Client: The target is a GIY-YIG nuclease family protein from Pseudomonadota.

Target sequence: MTPFYTVKLTLIENKKGKTLETQLRKIININEFPDAIGAYIIRYENHCISRLNGKSTILKIGCTTKSFKNRFKNYNHQSDITIPGWNLYEILRTRTQKTNARVMYFLAHLSQGDNILIDFYLSDTEKKPQDLEQLLIKEYIEQHWELPPLNFGMK

Starting minibinder: MSEKARRLRRAARRVQRRLEYLKNGKPPPGDDDDDDDDDDDDKSRIKRLEFILKVFEDQLGKLSQ

In silico complex, binder last:
């Protein structure tokens, strides 16, 4: 399935921060994200991750029923966004209900040799966000025999 | 049993275990990161996992010949 729109993940200063700590951190830039609902893929641009079968650039497959902007604004949740410079071990060692935001923020900093892209697949009256997500997940599992590494926190 | 079948069965059992926790109103074991955003309810999470489990089980069925 061909994505409708692809953006490069970038970070911007937290202009709405209310404490000194929140004002010193960066958040995911959602300005160019579509005002729509549907499914999305978070992936490396070129770097491939070894899978049980083959290779893939894909990090996560998901969907939203409210909006892509709202979904990725949640990745910027204040309690889960770490100060730049945290290592992967420290992130994985802490328990949080919002680990996705923390992991995505950390992966954005770790992608220095490659870019993180987000592919958006827009819903219509016939294909709902969950239908699009299911098709993408089914294709991934059929090809690679497992979920993407960031689905379920794959430990 | 093939390596593929072993891996698919392990993945299916992980999904099945998570389904049992959600259906019983218990938190899943470990630090598990739901692939949904904060606005999903438990019914939607269960439906997604049931779909995923079926995909793994269908793949296993193809290997049984």
């Amino acid at each position: 399935m061909t994505p409708f729109y692809t953006v490069k993940l970038t970070l911007i200063e937290n202009k709405k921060g209310k404490t000194l700590e929140t004002q010193l951190r960066k958040i995911i830039n959602i300005n160019e994200f579509p005002d729509a609902i549907g499914a999305y893929i978070i992936r490396y641009e070129n770097h491939c991750i070894s899978r049980l079968n083959g290779k893939s650039t894909i990090l996560k497959i998901g969907c939203t029923t409210k909006s892509f902007k709202n979904r990725f604004k949640n990745y910027n949740h204040q309690s889960d966004i770490t100060i730049p410079g945290w290592n992967l071990y420290e992130i994985l060692r802490t328990r949080t209900q919002k680990t996705n935001a923390r992991v995505m923020y950390f992966l954005a900093h770790l992608s220095q040799g490659d870019n993180i892209l987000i592919d958006f697949y827009l819903s219509d009256t016939e294909k709902k966000p969950q239908d699009l997500e299911q098709l993408l997940i089914k294709e991934y599992i059929e090809q690679h025999w497992e979920l993407p590494p960031l689905n379920f926190g794959m430990k | 049993m093939s390596e593929k079948a072993r891996r698919l069965r392990r993945a299916a059992r992980r999904v099945q275990r998570r389904l049992e926790y959600l259906k019983n109103g218990k938190p899943p074991p470990g630090d598990d990161d739901d692939d949904d955003d904060d606005d999903d309810d438990d019914k939607s999470r269960i439906k997604r996992l049931e779909f995923i489990l079926k995909v793994f089980e269908d793949q296993l069925g193809k290997l049984s010949q």

Consultant: Every structure and every effect on binding here is a computed prediction, not a measurement.

Client: The first step puts glutamate in place of the binder's Asp36, a loop residue near the like charge of the target's Glu133. Is that a stronger or weaker candidate?

Consultant: Neither; predicted binding is about equivalent. The pose shifts and Glu36 grazes the target's Arg71. Keeping the negative charge probably changes little. The starting sequence remains the working design.

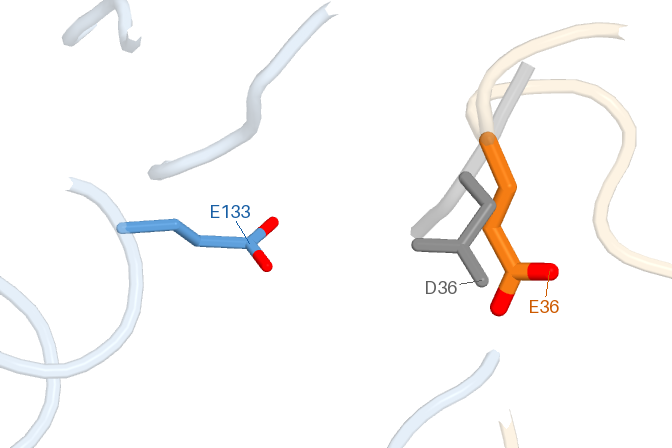
Glutamate in place of Asp36 with the target's Glu133, showing the old side chain gray, the new one orange and target residues blue. These views use one predicted model apiece and draw its polar contacts as dashes; only those that persist from model to model count as bonds in the text.

Client: In the binder's first helix, Lys4 rests on the target's Trp145, and Arg14 brushes Met154 and Lys155. Does glutamate in place of Lys4, with alanine in place of Arg14, improve binding?

Consultant: No, predicted binding declines sharply. Glu4 still meets Trp145 and Ala14 lies against Met154, so the contacts explain little. Losing two positive charges might matter, but neither substitution is isolated.

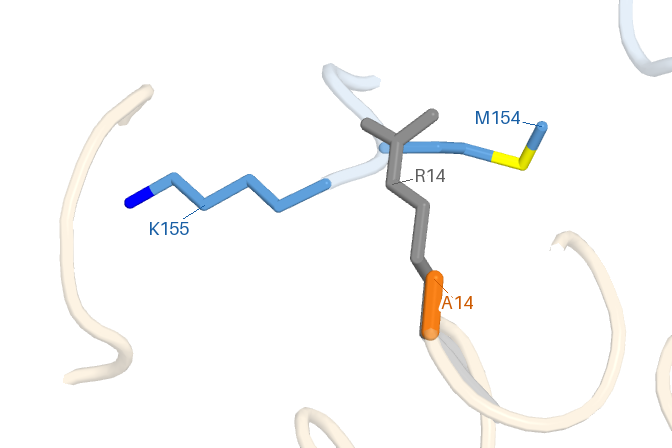
Alanine in place of Arg14, with the target's Met154 and Lys155.

Client: The binder's loop residue Asp31 touches the target's Arg95 and pairs with Lys155; Gln59, in its second helix, meets Glu142. Do asparagine in place of Asp31 and threonine in place of Gln59 make it stickier?

Consultant: No, less sticky in the model. Asn31 only skims the target's Arg102, while Thr59 and the binder's Leu63 reach Trp145. The lost salt bridge is a plausible cost, though either substitution could be responsible.

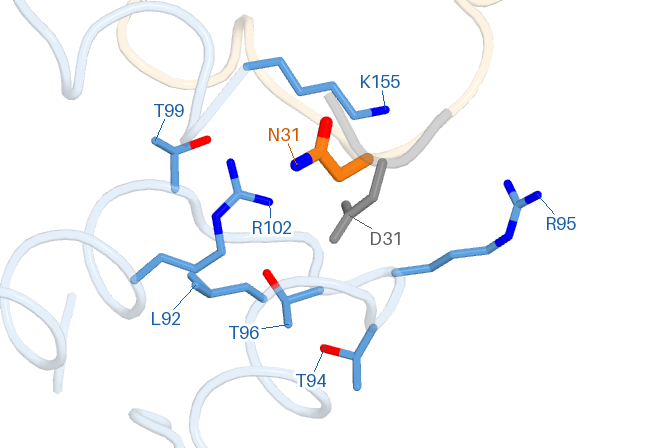
Asparagine in place of Asp31, with target residues including Arg95, Arg102 and Lys155.

Client: The binder's Asp33 lies against the target's Phe152 and Gly153, and its second-helix Val55 against Lys138 and Ile141. Is leucine in place of Asp33, with phenylalanine in place of Val55, bad news?

Consultant: Yes, very bad news for predicted binding. No reliable arrangement of the complex emerges. Phenylalanine may be too bulky for valine's spot, but the loop substitution could also contribute.

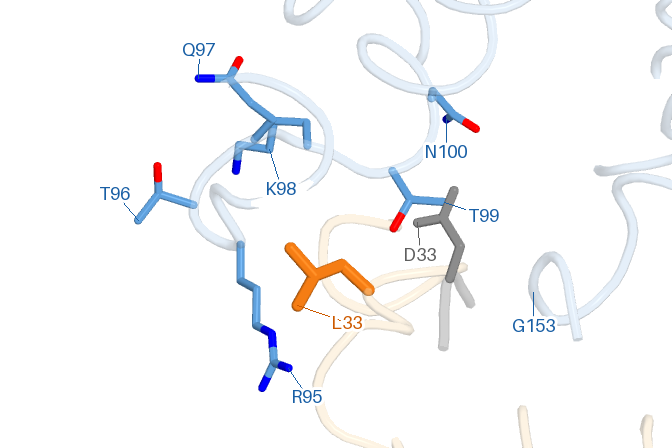
Leucine in place of Asp33, with the target's Arg95 through Asn100 and Gly153.

Client: Any benefit from tyrosine in place of Asp33, plus serine in place of Phe56, which sits in the second helix against the target's Ile141 and Glu146?

Consultant: None; the pair is a large predicted liability. The binder repositions, with Tyr33 just reaching the target's Thr99 and Ser56 scarcely meeting Ile141. Serine probably leaves too much hydrophobic surface uncovered, though tyrosine may share the blame.

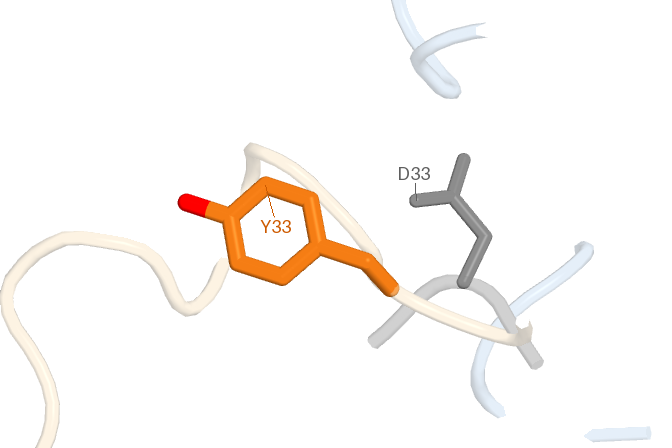
Tyrosine in place of Asp33, with the old binder overlaid on the new pose and no target residue near enough to draw.

Client: Would leucine in place of Phe56 alone, at that Ile141 and Glu146 contact, be stronger or weaker?

Consultant: Much weaker, the prediction says, with no dependable pose. Leucine is hydrophobic too, so this site seems to need the size or flat shape of the ring.

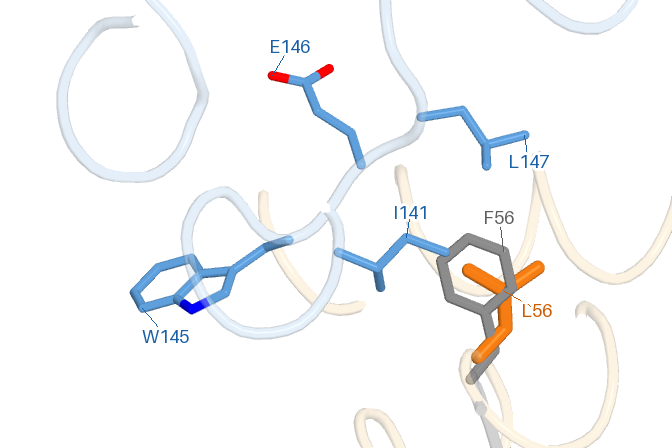
Leucine in place of Phe56, with the target's Ile141, Trp145, Glu146 and Leu147.

Client: Next come asparagine in place of Arg14, beside the target's Met154 and Lys155, and lysine in place of Phe51, a second-helix residue covering Gln134 and Lys138. Does binding improve over the working design?

Consultant: No, computed binding falls steeply. In an altered pose, Asn14 grazes Lys155, and Lys51 keeps Gln134 and forms a salt bridge with the target's Asp131. Contact with Lys138 is lost, which may matter more, but two substitutions are involved.

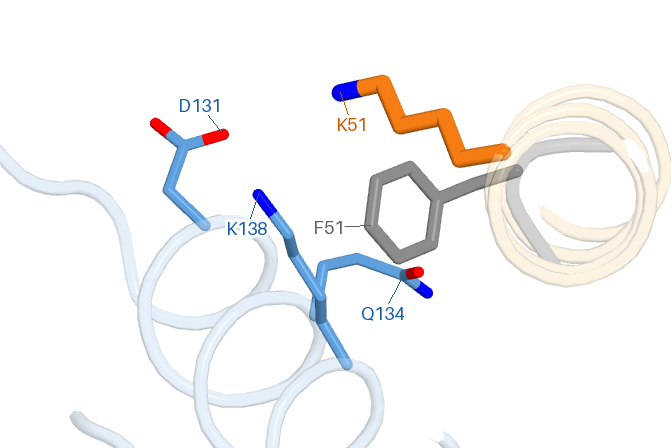
Lysine in place of Phe51, with the target's Asp131, Gln134 and Lys138.

Client: The binder's Arg18, in the first helix, leans on the target's Phe152, and the backbone of Asp35 hydrogen-bonds to Lys60. Is it stickier with glutamine in place of Arg18 and alanine in place of Asp35?

Consultant: No, about equally sticky as modelled. The pose moves, bringing Gln18 to the target's Met154 and the Ala35 backbone to Arg71. Backbone hydrogen bonds need no particular side chain, which may explain the tolerance.

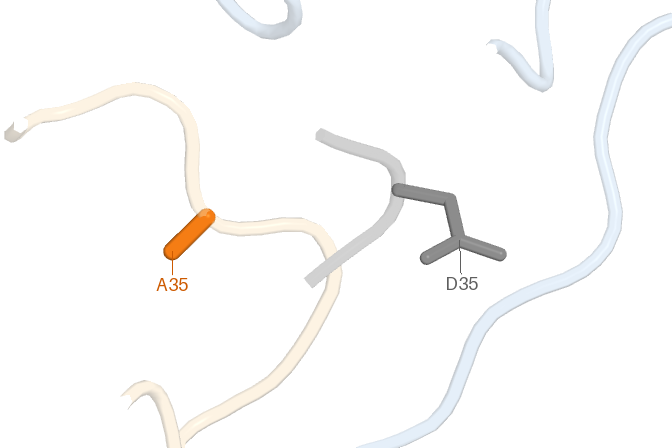
Alanine in place of Asp35, with the old binder overlaid on the new pose and no target residue within drawing range.

Client: Is it bad news to have arginine in place of Lys4, on the target's Trp145, and phenylalanine in place of Asp32, a loop residue without a steady partner?

Consultant: No, neither good nor bad for expected binding. The pose changes, but Arg4 stays on Trp145, offering similar length and charge. Phe32 finds no lasting contact, so its ring apparently goes unused.

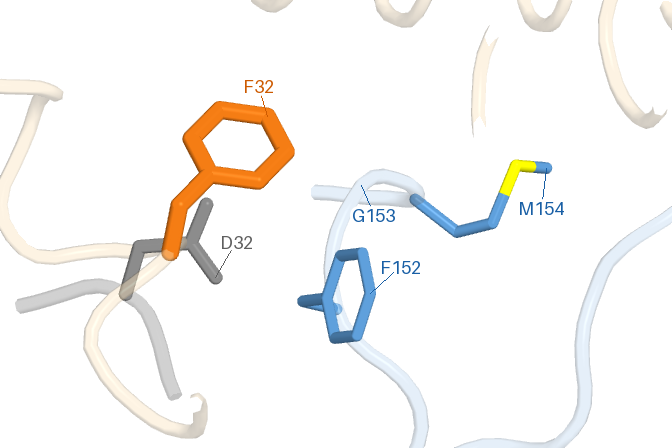
Phenylalanine in place of Asp32, with the target's Phe152, Gly153 and Met154.

Client: In the binder's second helix, Leu49 touches the target's Phe152, and Ile52 nestles against Ile137, Leu147 and Phe152. Any benefit from histidine in place of Leu49 and glutamine in place of Ile52?

Consultant: None; they are a predicted liability. His49 has no steady partner, and Gln52 keeps only Leu147. Polar side chains probably suit this greasy patch poorly, though their separate costs are unknown.

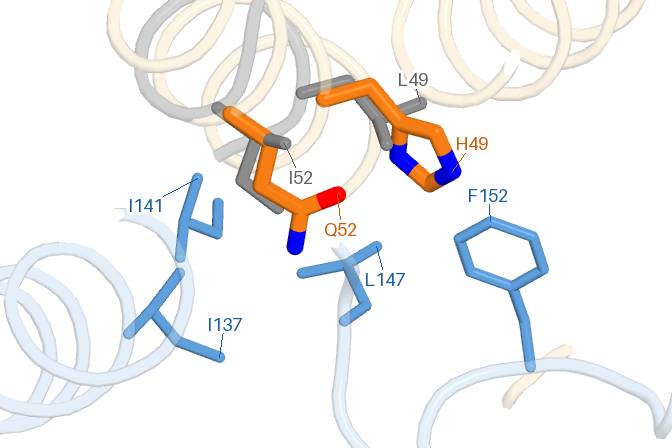
Glutamine in place of Ile52 and histidine in place of Leu49, with the target's Ile137, Ile141, Leu147 and Phe152.

Client: Would arginine in place of Ile52 on that patch, with isoleucine in place of Gln59 beside the target's Glu142, be stronger or weaker?

Consultant: Weaker, by prediction. The binder shifts: Arg52 retains only Ile137, while Ile59 reaches Ile141 and Trp145. The binder's Arg48 also loses its salt bridge to Glu133. A charge on the hydrophobic patch is the likely problem, without being isolated.

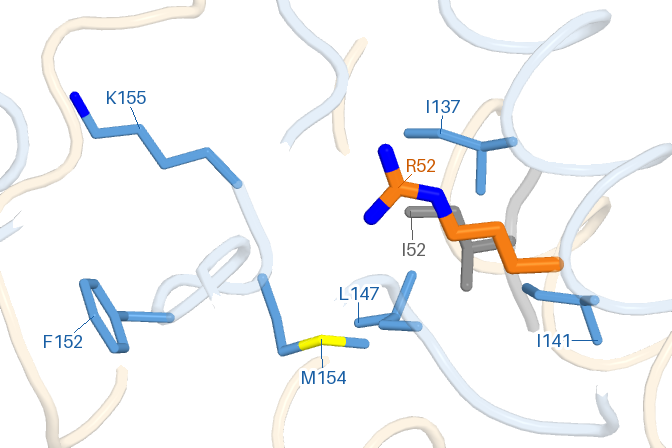
Arginine in place of Ile52, with target residues including Ile137, Leu147 and Phe152.

Client: Does arginine in place of Phe51, over the target's Gln134 and Lys138, improve on the working design?

Consultant: No, modelled binding declines. With the pose shifted, Arg51 lies along the target's Gln130 and Gln134 and leaves Lys138. Phenylalanine presumably covers that lysine's hydrocarbon stem, whereas arginine brings a like charge.

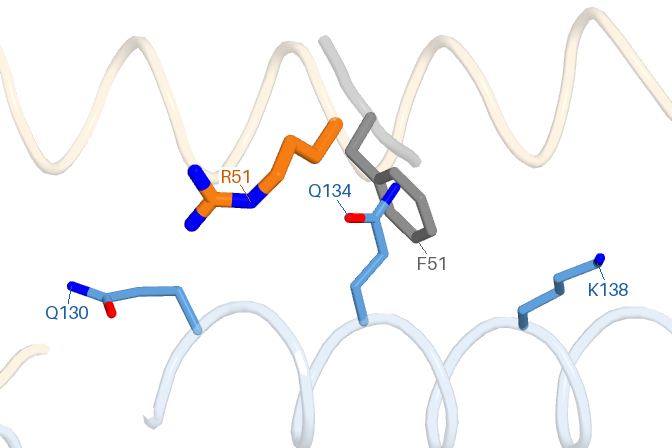
Arginine in place of Phe51, with the target's Gln130, Gln134 and Lys138.

Client: Does arginine in place of Val55, against the target's Lys138 and Ile141, make the binder stickier?

Consultant: No, far less sticky in the prediction, and no trustworthy pose is found. Like the earlier phenylalanine, arginine is much larger than valine, so crowding is plausible. Its charge beside Lys138 may add to that.

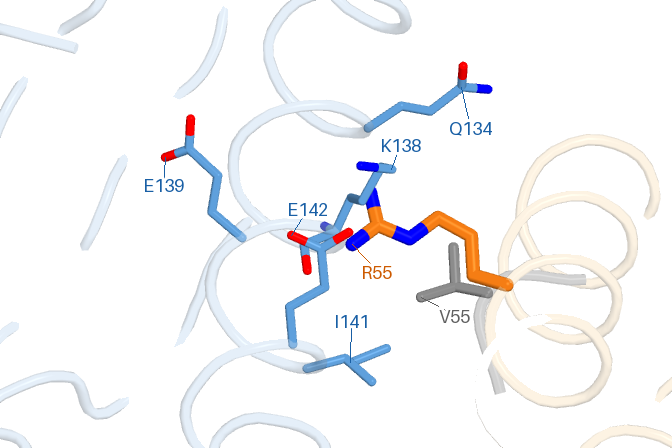
Arginine in place of Val55, overlaid on the earlier design's pose, with target residues including Lys138 and Ile141.

Client: Is threonine in place of Phe51, at the target's Gln134 and Lys138, bad news?

Consultant: Yes, predicted binding suffers greatly. The pose shifts, and Thr51 touches only Gln134. Threonine is uncharged, so repulsion cannot be the whole story here; losing the broad nonpolar ring seems the common thread.

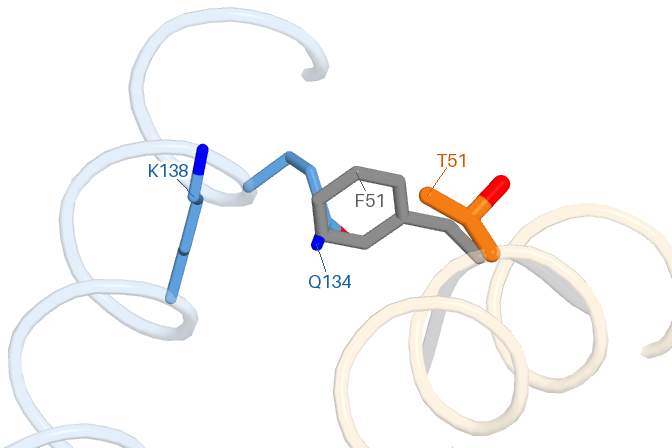
Threonine in place of Phe51, with the target's Gln134 and Lys138.

Client: Any benefit from histidine in place of Phe51, at those same two target residues?

Consultant: None; it is a major computed liability. His51 touches and hydrogen-bonds to Gln134 but, like every replacement here, loses Lys138. A smaller, polar ring apparently cannot stand in for phenylalanine.

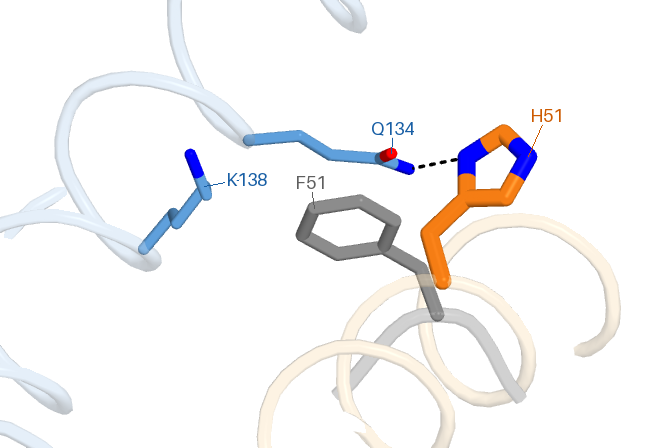
Histidine in place of Phe51, with the target's Gln134 and Lys138.

Client: Take serine in place of Asp34, a loop residue with no steady contact, and leucine in place of Gln59, next to the target's Glu142. Stronger or weaker?

Consultant: Stronger, the model suggests, and this becomes the working design. The pose adjusts, Leu59 settles on the target's Ile141 and Trp145, and the binder's Arg18 hydrogen-bonds to the Gly153 backbone. Ser34 has no stable partner. Added hydrophobic contact may help, but leucine is not isolated, and isoleucine reached the same residues in a pair that fared worse.

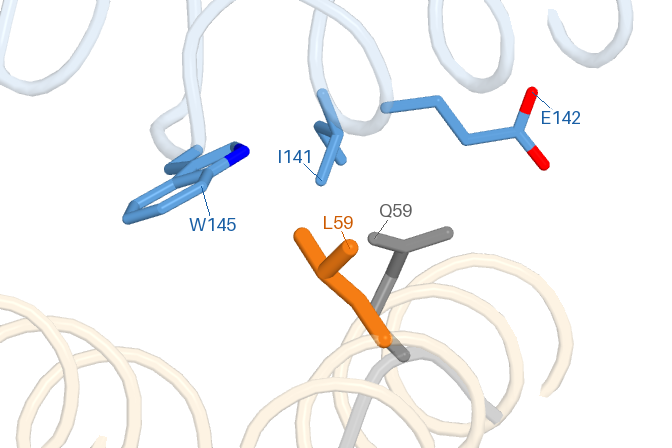
Leucine in place of Gln59, with the target's Ile141, Glu142 and Trp145.

Client: The binder's loop residue Asp37 now skims the target's Cys63, Thr65, Arg71 and Gln130. Does tyrosine in place of Asp37 improve binding?

Consultant: Yes, predicted binding improves, and tyrosine joins the working design. Tyr37 itself has no steady contact, so the effect may come from rearranging the loop. The binder's Asp32 and Asp38 gain hydrogen bonds to the backbones of Thr99 and Thr65 respectively, and Asp35 meets Lys98, although Asp31 loses a salt bridge to Arg95.

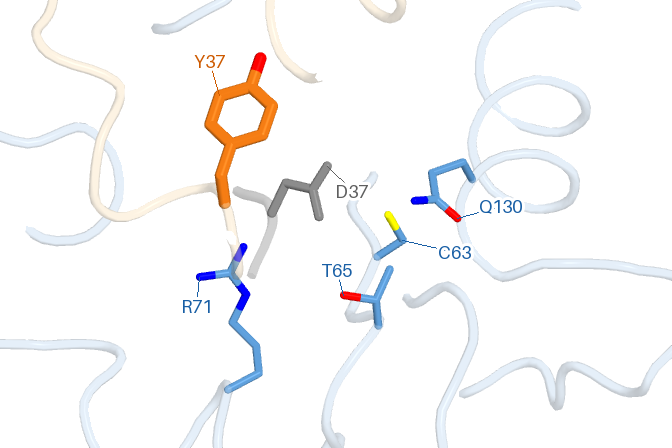
Tyrosine in place of Asp37, with the target's Cys63, Thr65, Arg71 and Gln130.

Client: In that loop, Gly30 brushes the target's Arg95, while Asp38 hydrogen-bonds with Thr64, Thr65 and Lys66. Is the binder stickier with leucine in place of Gly30 and serine in place of Asp38?

Consultant: No, it is predicted to be much less sticky. Leu30 still only brushes Arg95, Ser38 holds nothing steadily, and the binder's Asp32 and Asp35 lose hydrogen bonds to Thr99. Asp38 probably anchors the loop, though losing glycine's flexibility could also hurt.

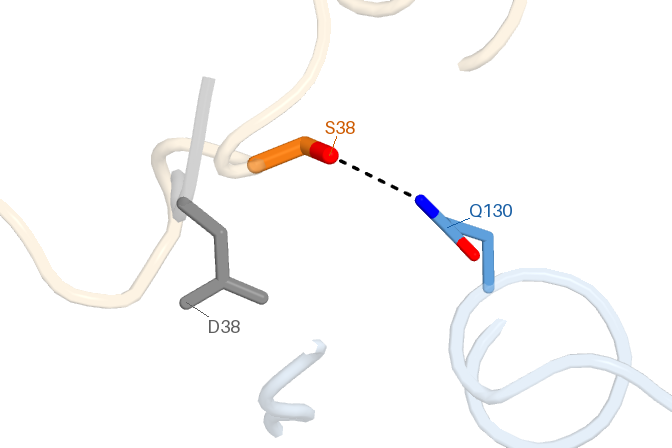
Serine in place of Asp38, with the old binder overlaid on the new pose and the target's Gln130.

Client: Which design is best overall?

Consultant: The one with serine in place of Asp34, tyrosine in place of Asp37 and leucine in place of Gln59. It is predicted to bind better than the start, with a confidently modelled interface.

Final sequence: MSEKARRLRRAARRVQRRLEYLKNGKPPPGDDDSDDYDDDDDKSRIKRLEFILKVFEDLLGKLSQ

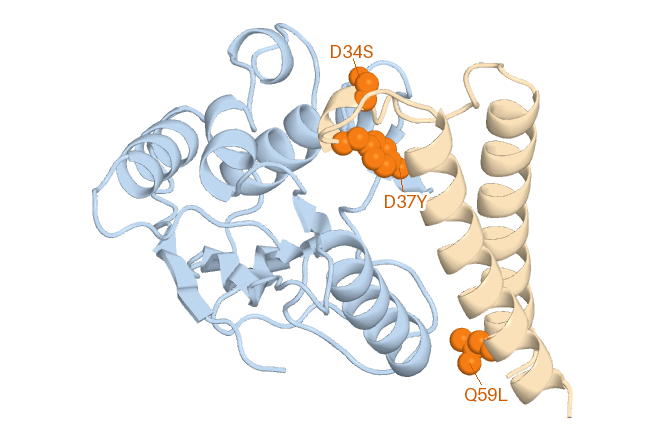
The final complex, with the target pale blue, the binder pale orange and side chains that differ from the start as orange spheres.

Client: What does this target want from a binder?

Consultant: The predictions favor a nonpolar face on the binder's second helix: phenylalanine at 51 over the target's Gln134 and Lys138, compact valine at 55 against Lys138 and Ile141, and phenylalanine at 56 against Ile141 and Glu146. Single substitutions support those three. Paired ones suggest isoleucine at 52 by Leu147, and leucine at 59 on Ile141 and Trp145.

They also favor a largely acidic binder loop. In the final model, Asp31 pairs with the target's Arg102, Asp32 with Lys98, and Asp36 with Lys60 and Arg71, while Asp38 holds Thr64 through Lys66. Not every aspartate is needed: tyrosine does better at 37, apparently indirectly.

The predictions argue against polar or charged residues on the helix's nonpolar face, extra bulk at 55, a smaller side chain at 56 and, less certainly, removing Arg14, Asp31, Asp33 or Asp38.